# Side-chain chemistry at a minibinder's interface with shikimate kinase

This site on *Ferrimicrobium* shikimate kinase poses a mixed chemical problem. A binder must cover a nonpolar patch of leucine, proline and cysteine while accommodating neighbouring charges and backbone groups that would otherwise interact with water. The structures and binding effects described here are computed predictions, not measurements.

Target sequence: MTTINGTDIDIQGRPHWPQIVLTGFMGAGKSTLGALLARHLGVPFYDSDSLIEAATGRRIADLFAHEGEARFRDLEHQAIASVASQPCTVLALGGGSLMHPGTRLLLCSTYMIYLEITAETARARIANPSDRPLARSAQLDELLALREPIYRSTASLILEAHDELPTVTLARVLAELPASFDQS

Starting binder, 71 residues: SMRKFLKALSKKQREPFEDALEDFEEEKGEDAVLEVLKVIGARFAASILEENPDKISDEQMDEILDIFEDF

The two are predicted to dock like this:
């Protein structure tokens, strides 16, 4: 949409809504939904894992293995800072991004959508060659319980992530978004 | 100022913001908090400038400067 005042000057008439941030546990589908949502809204999409890899030149798994979680969360915080709270954009976080209080602070004014899944669903989606299913299964329940209060307390919208096509999830998000997010 | 920024936060955003500020200060110290607040404040100030691109009043300039002074 272009403002009528000044014709193609979008400074005064451009919709101005807070950054949409996708949060939630691993396996929730944050990046897939975030990319679809950004495409639908016609705005930039950022993914925290992609930002970290671009900033460091290293793969996420290698960073975890060599640097440990605490250092990884600091690197993640720094990468997120580069795009944090930019209006009219979509950002998909990693499952542990909000555990870093500086990252919570960076994103305090954003519109956070918590994509809620069960530990059972997460378990099914993260069974890959590097998994140790029994130990990881026990740790998944505890990890989700630890993180869930933060996902909920920071959320502007909580949406249950059903076993459904991403486009169906997108339709549900669009039905719940405030009218101010309309870019048409 | 911090007071103006807090007023701009929604009711649901305020408590998580205050909790995060306290946790981050405890973990990394006041200087780390100030750096993050400068990032947030700069983006808030830029939003004000984009809404009033032709002219910045003395009052608006004071508001922008206040954002940085309280941090």
């Amino acid at each position: 949409m272009t403002t009528i005042n000044g014709t193609d000057i979008d400074i005064q008439g451009r919709p101005h809504w807070p950054q949409i941030v996708l949060t939630g546990f691993m396996g929730a589908g944050k990046s897939t939904l975030g990319a679809l949502l950004a495409r639908h809204l016609g705005v930039p999409f950022y993914d925290s894992d992609s930002l970290i890899e671009a900033a460091t030149g290293r793969r996420i798994a290698d960073l975890f293995a060599h640097e440990g979680e605490a250092r990884f969360r600091d690197l993640e915080h720094q990468a997120i800072a580069s795009v944090a709270s930019q209006p009219c954009t979509v950002l998909a976080l990693g499952g542990g991004s909000l555990m870093h209080p500086g990252t919570r602070l960076l994103l305090c004014s954003t519109y956070m959508i918590y994509l809620e899944i069960t530990a059972e669903t997460a378990r099914a989606r993260i069974a890959n060659p590097s998994d140790r299913p029994l130990a990881r299964s026990a740790q998944l329940d505890e990890l989700l319980a630890l993180r869930e209060p933060i996902y909920r307390s920071t959320a502007s919208l909580i949406l249950e992530a059903h076993d459904e096509l991403p486009t169906v999830t997108l339709a549900r998000v669009l039905a719940e978004l405030p009218a101010s997010f309309d870019q048409s | 100022s911090m007071r103006k920024f807090l007023k701009a936060l929604s009711k649901k955003q305020r408590e998580p913001f205050e909790d995060a500020l306290e946790d981050f200060e405890e973990e990394k110290g006041e200087d780390a908090v100030l750096e993050v607040l400068k990032v947030i404040g700069a983006r808030f100030a830029a939003s004000i400038l984009e809404e009033n691109p032709d002219k910045i009043s003395d009052e608006q300039m004071d508001e922008i400067l206040d954002i940085f002074e309280d941090f």

The binder's second helix lays Phe17, Ala20, Leu21 and Phe24 along target residues His100 to Cys108, while its third sets Val36, Val39 and Ile40 against the target's Leu105 and Leu106. Binder Asp23 and Lys28 form salt bridges with target Arg104 and Asp74, respectively. Each step edits the parent, meaning the best binder so far.

## Step 1: Glu27 to Leu

Changing glutamate 27 to leucine is predicted to hurt binding greatly. Binder Glu27 rests against target Pro101, but the variant cannot be placed reliably. Leucine could plausibly pack against proline too, so this contact does not explain the loss. The parent stands.

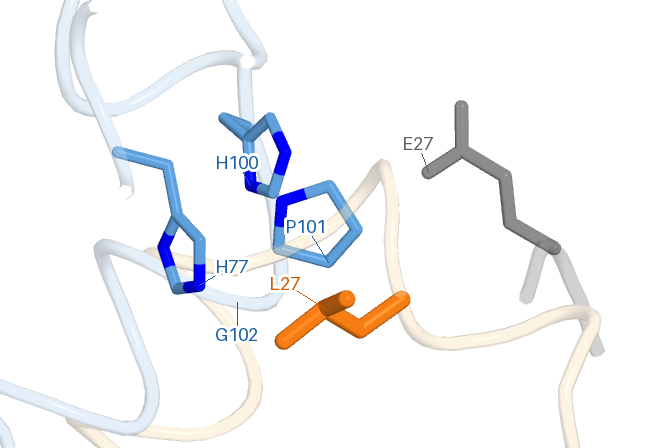
Glu27 to Leu, overlaid on the parent's pose, with the old side chain gray, the new one orange, and target His77 and His100 to Gly102 blue. Throughout, dashed lines are the polar contacts of just the one model drawn; the text follows the consensus of the predictions, so the two can differ.

## Step 2: Phe17 to Leu

The sequence with phenylalanine 17 changed to leucine is modelled to bind far more loosely and is dropped. The binder's aromatic ring spans target Leu105 and Cys108, and no dependable complex emerges without it. Leucine probably covers too little of this nonpolar surface.

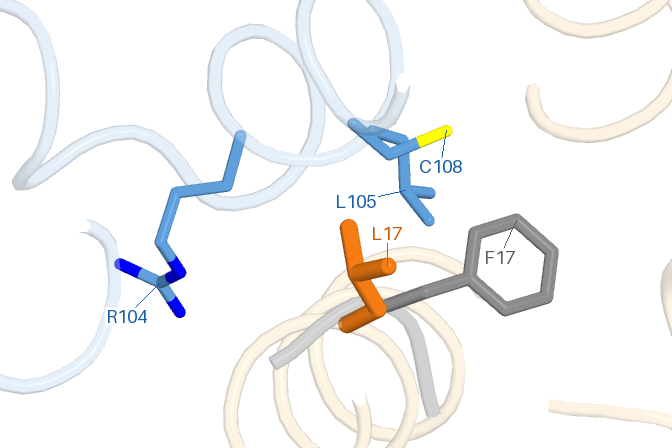
Phe17 to Leu beside target Arg104, Leu105 and Cys108.

## Step 3: Ala20 to Glu

Alanine 20 to glutamate is expected to make a much looser binder, so alanine stays. Its methyl group lies against target Arg104 and Leu105. Glutamate might have paired with the arginine, yet the variant's placement is uncertain, suggesting too little room for a long, charged side chain.

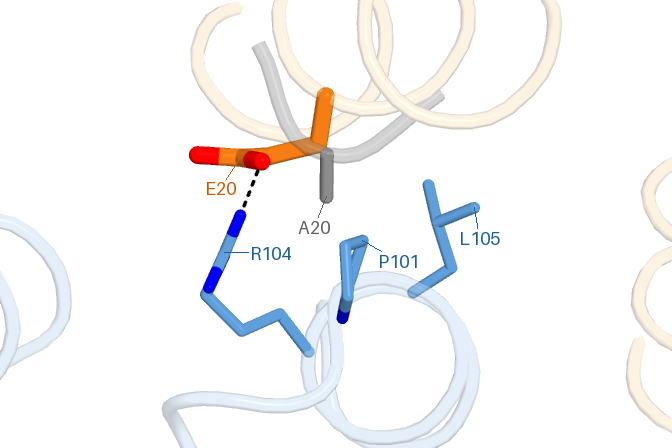
Ala20 to Glu beside target Pro101, Arg104 and Leu105.

## Step 4: Phe5 to Lys, Glu27 to Arg, Val33 to Trp, Glu50 to Lys

Together, phenylalanine 5 to lysine, glutamate 27 to arginine, valine 33 to tryptophan and glutamate 50 to lysine severely hurt predicted binding. In the parent, Phe5 covers target Cys108 and Glu27 meets target Pro101, while the other two make little or no contact. The variant has no convincing docked arrangement and is discarded. Lost packing or added positive charge could be responsible.

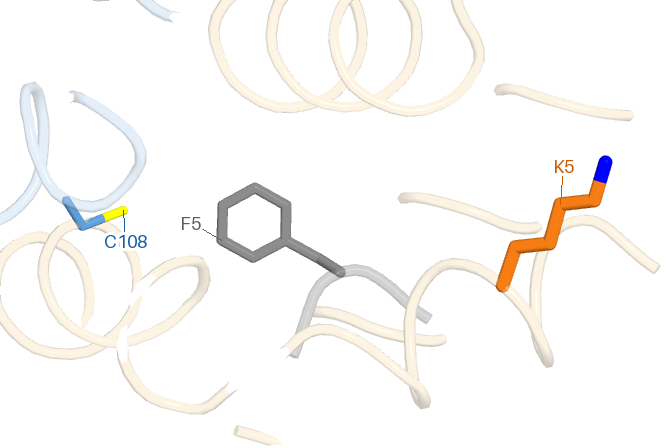
Phe5 to Lys near target Cys108, overlaid on the parent's pose.

## Step 5: Gln13 to Arg, Leu21 to Glu, Phe24 to Val, Arg43 to His

The sequence combining glutamine 13 to arginine, leucine 21 to glutamate, phenylalanine 24 to valine and arginine 43 to histidine is predicted to bind far more loosely. Binder Gln13 and Arg43 originally hydrogen-bond to the target backbone, while Leu21 and Phe24 cover target Leu105. Both kinds of contact may suffer, but no reliable complex shows how. The parent remains.

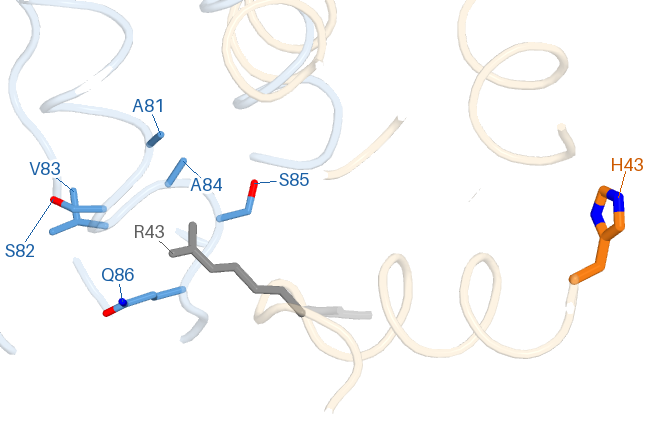
Arg43 to His near target Ala81 to Gln86, overlaid on the parent's pose.

## Step 6: Val33 to Arg

Valine 33 to arginine makes a much looser binder in the prediction and is not kept. Binder Val33 has no persistent target contact, yet the variant cannot be positioned with confidence. The contacts leave this unexplained.

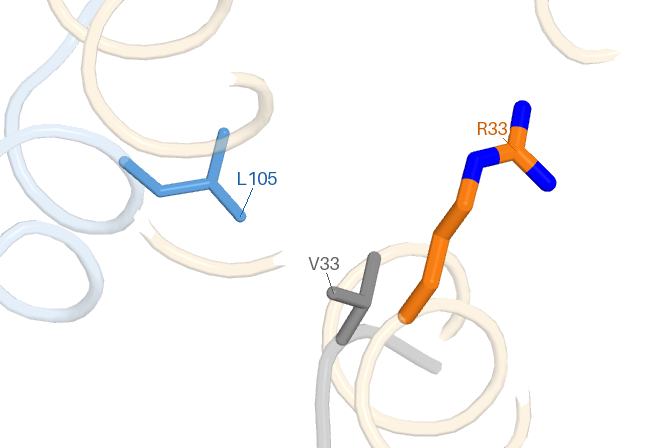
Val33 to Arg with target Leu105, overlaid on the parent's pose.

## Step 7: Pro16 to Asn

Proline 16 to asparagine greatly helps computed binding, and this variant becomes the parent. Where proline only grazes target Ser153 and Thr154, asparagine hydrogen-bonds to the Ser153 backbone. Binder Lys12 also gains a hydrogen bond to the backbone of target Arg152 and packs against Ser153. Binder Arg43 reaches target Ser85, although binder Leu9 leaves target Cys108.

Proline lacks a hydrogen-bond donor and restricts the backbone. Replacing it plausibly both supplies a polar partner and lets the start of the second helix settle against the target.

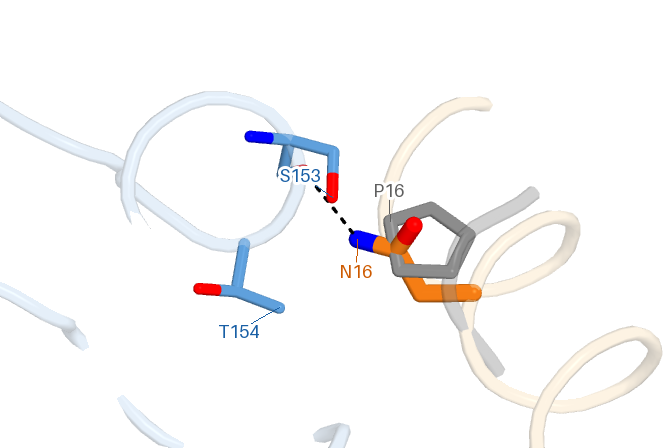
Pro16 to Asn beside target Ser153 and Thr154.

## Step 8: Val36 to Gln

With valine 36 changed to glutamine, the sequence is modelled to bind far more loosely, and the edit is dropped. Glutamine keeps valine's contacts with target Leu105 and Leu106 and adds a hydrogen bond to target His77. Despite some new packing elsewhere, binder Gln13, Phe24 and Val39 lose their respective contacts with target Thr110, His100 and Leu106. A longer, polar side chain apparently costs more here than its hydrogen bond repays.

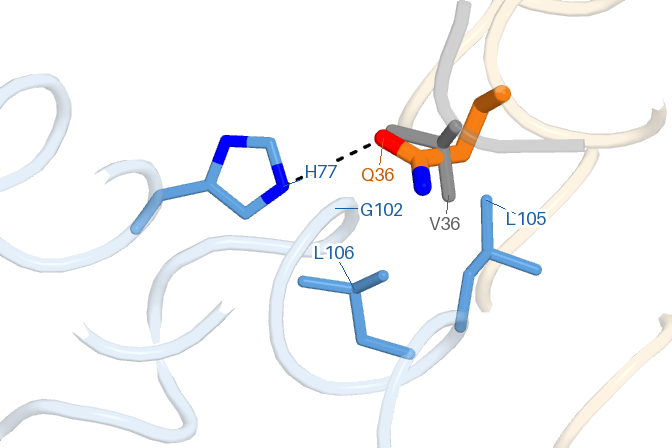
Val36 to Gln among target His77, Gly102, Leu105 and Leu106.

## Step 9: Asn16 to Arg, Ala20 to Asp, Glu51 to Asp, Gln60 to Asn

Asparagine 16 to arginine, alanine 20 to aspartate, glutamate 51 to aspartate and glutamine 60 to asparagine are together expected to make a looser binder. Binder Arg16 preserves the bond to target Ser153, Asp20 adds a salt bridge to target Arg104, and Asp51 hydrogen-bonds to target His16. Position 60 stays off the interface. However, binder Lys12 and Gln13 lose their bonds to the backbone of target Arg152 and Thr110, which may outweigh these gains. The parent stands.

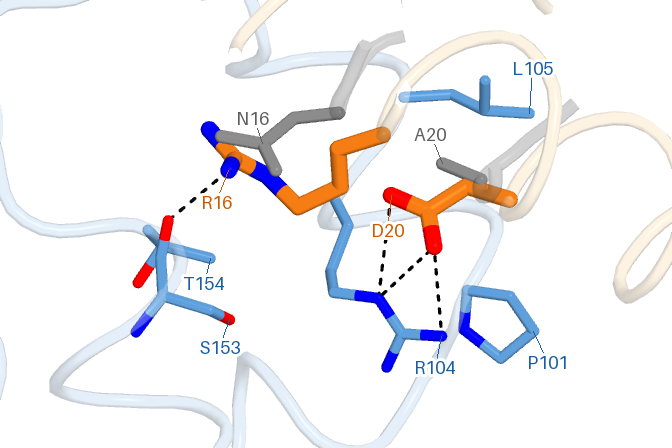
Ala20 to Asp and Asn16 to Arg with target Pro101, Arg104, Leu105, Ser153 and Thr154.

## Step 10: Val36 to Tyr

Valine 36 to tyrosine sharply hurts predicted binding. Tyrosine retains the leucine contacts and hydrogen-bonds to target His77 and the Gly102 backbone, but the binder shifts. As with glutamine, contacts to target Thr110 and His100 disappear, suggesting that extra bulk here disturbs the wider fit. Valine stays.

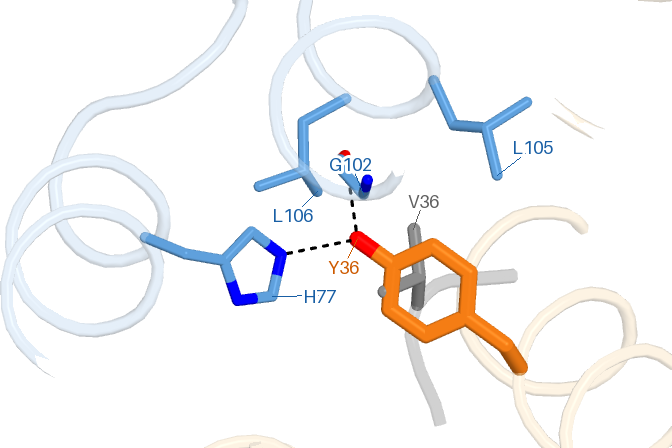
Val36 to Tyr among target His77, Gly102, Leu105 and Leu106.

## Step 11: Ala20 to Ser, Leu21 to Lys, Asp23 to Glu, Phe24 to Tyr

The sequence containing alanine 20 to serine, leucine 21 to lysine, aspartate 23 to glutamate and phenylalanine 24 to tyrosine is predicted to bind more tightly and becomes the parent. All four positions keep their partners, and binder Asn16 gains packing against target Thr154.

Each edit preserves something of the original chemistry. Serine remains small, lysine offers methylene groups to target Leu105, glutamate maintains the salt bridge to target Arg104, and tyrosine keeps a ring over target His100 to Gly102. No single edit can be credited.

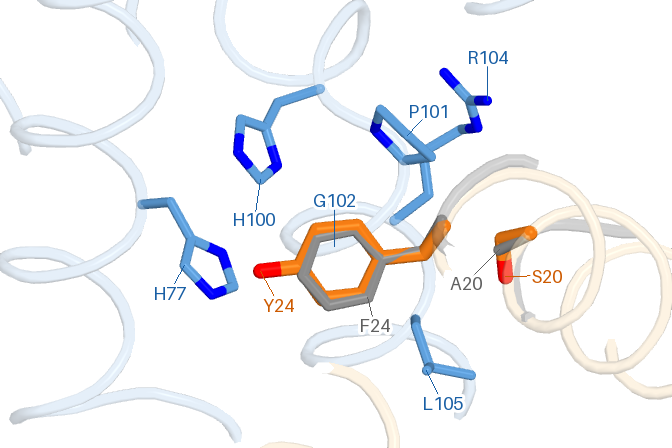
Phe24 to Tyr and Ala20 to Ser with target His77, His100 to Gly102, Arg104 and Leu105.

## Step 12: Tyr24 to Asn, Val36 to Ile, Arg43 to Ala, Glu51 to Ser

Tyrosine 24 to asparagine, valine 36 to isoleucine, arginine 43 to alanine and glutamate 51 to serine give a much looser binder in the model and are discarded. No trustworthy complex results. Removing the ring over target Pro101 and the arginine's reach to target Ala84, Ser85 and Gln86 offers a plausible explanation, though crowding by isoleucine could contribute.

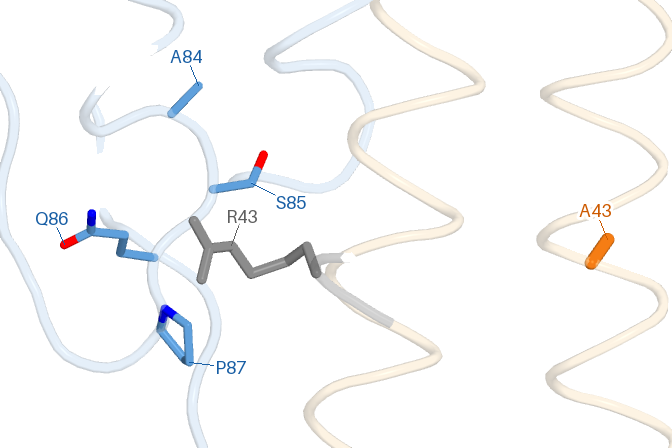
Arg43 to Ala near target Ala84 to Pro87, overlaid on the parent's pose.

## Step 13: Phe5 to Asp, Gln13 to Asp, Ile40 to Met, Glu50 to Tyr

Evaluated together, phenylalanine 5 to aspartate, glutamine 13 to aspartate, isoleucine 40 to methionine and glutamate 50 to tyrosine greatly hurt computed binding. The binder shifts: its position 5 leaves target Cys108 and Ser109, Asp13 loses the bond to target Thr110, and Met40 keeps target Leu106 but loses Leu105. Binder Tyr50 finds no lasting partner. These losses probably accumulate, and the parent remains.

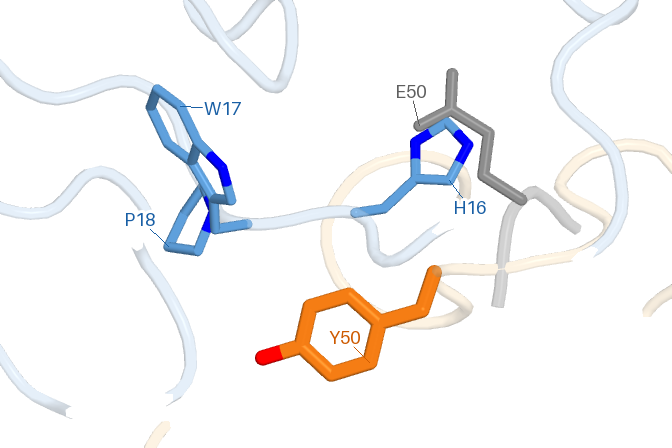
Glu50 to Tyr with target His16, Trp17 and Pro18, the parent overlaid on the variant's pose.

## Step 14: Ser20 to Lys, Arg43 to Tyr, Glu51 to Asp, Asn52 to Thr

The sequence carrying serine 20 to lysine, arginine 43 to tyrosine, glutamate 51 to aspartate and asparagine 52 to threonine is predicted to bind far more loosely and is set aside. Its placement is unresolved. Lysine may crowd and repel target Arg104, while tyrosine may miss arginine's bond to the backbone of target Ala84. The other two positions scarcely engage the target in the parent.

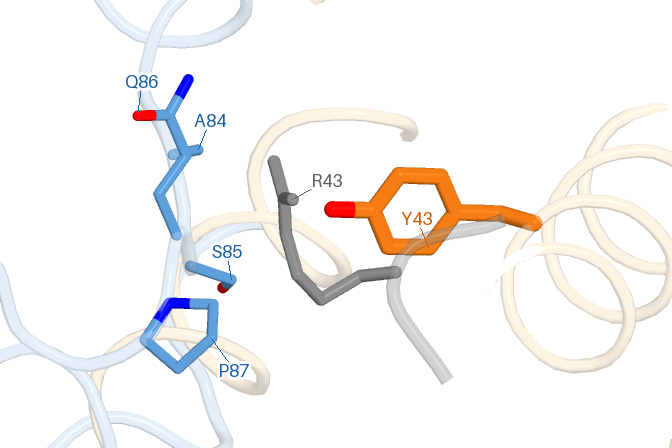
Arg43 to Tyr near target Ala84 to Pro87, overlaid on the parent's pose.

## Step 15: Glu23 to Met, Arg43 to Glu, Ser47 to Ala, Glu51 to Asp

Glutamate 23 to methionine, arginine 43 to glutamate, serine 47 to alanine and glutamate 51 to aspartate are expected to make a looser binder, and none is kept. Binder Met23 and Glu43 preserve local packing but lose, respectively, the salt bridge to target Arg104 and the hydrogen bond to target Ala84. Binder Ile40 also leaves target Leu105, while binder positions 47 and 51 remain peripheral. The remaining packing seems unable to compensate.

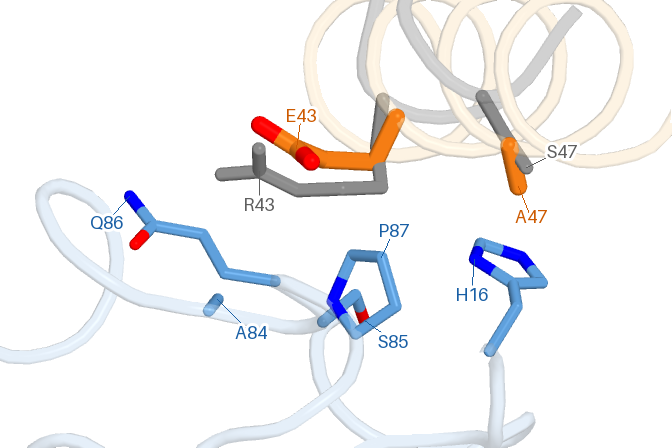
Arg43 to Glu and Ser47 to Ala with target His16 and Ala84 to Pro87.

## The resulting design

The best design comes from step 11 and carries Asn16, Ser20, Lys21, Glu23 and Tyr24. It is predicted to bind far better than the start, with a confidently modelled interface.

Final sequence: SMRKFLKALSKKQRENFEDSKEEYEEEKGEDAVLEVLKVIGARFAASILEENPDKISDEQMDEILDIFEDF

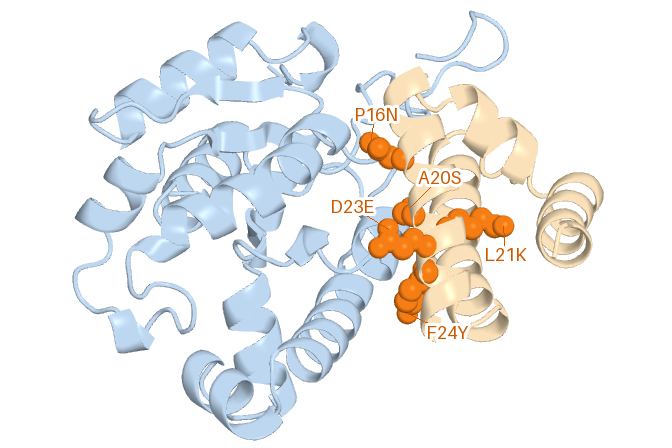
The final complex, with the target pale blue, the binder pale orange, and side chains that differ from the start as orange spheres.

## What this target asks of a binder

The predictions favor a nonpolar core over target Leu105, Leu106 and Cys108, built from binder Phe5, Phe17, Val36, Val39 and Ile40. Beside it, they favor a small residue at binder position 20 and retention of Glu27 and Val33. An aromatic ring appears to suit position 24, though that evidence comes from combined edits.

Around this core, the favored binder reaches the target backbone through Lys12, Gln13, Asn16 and Arg43, with an acid at position 23 for target Arg104 and Lys28 for target Asp74. The predictions argue against proline at binder position 16, leucine at 17, long charged side chains at 20 and added bulk at 36, even when that bulk brings new hydrogen bonds.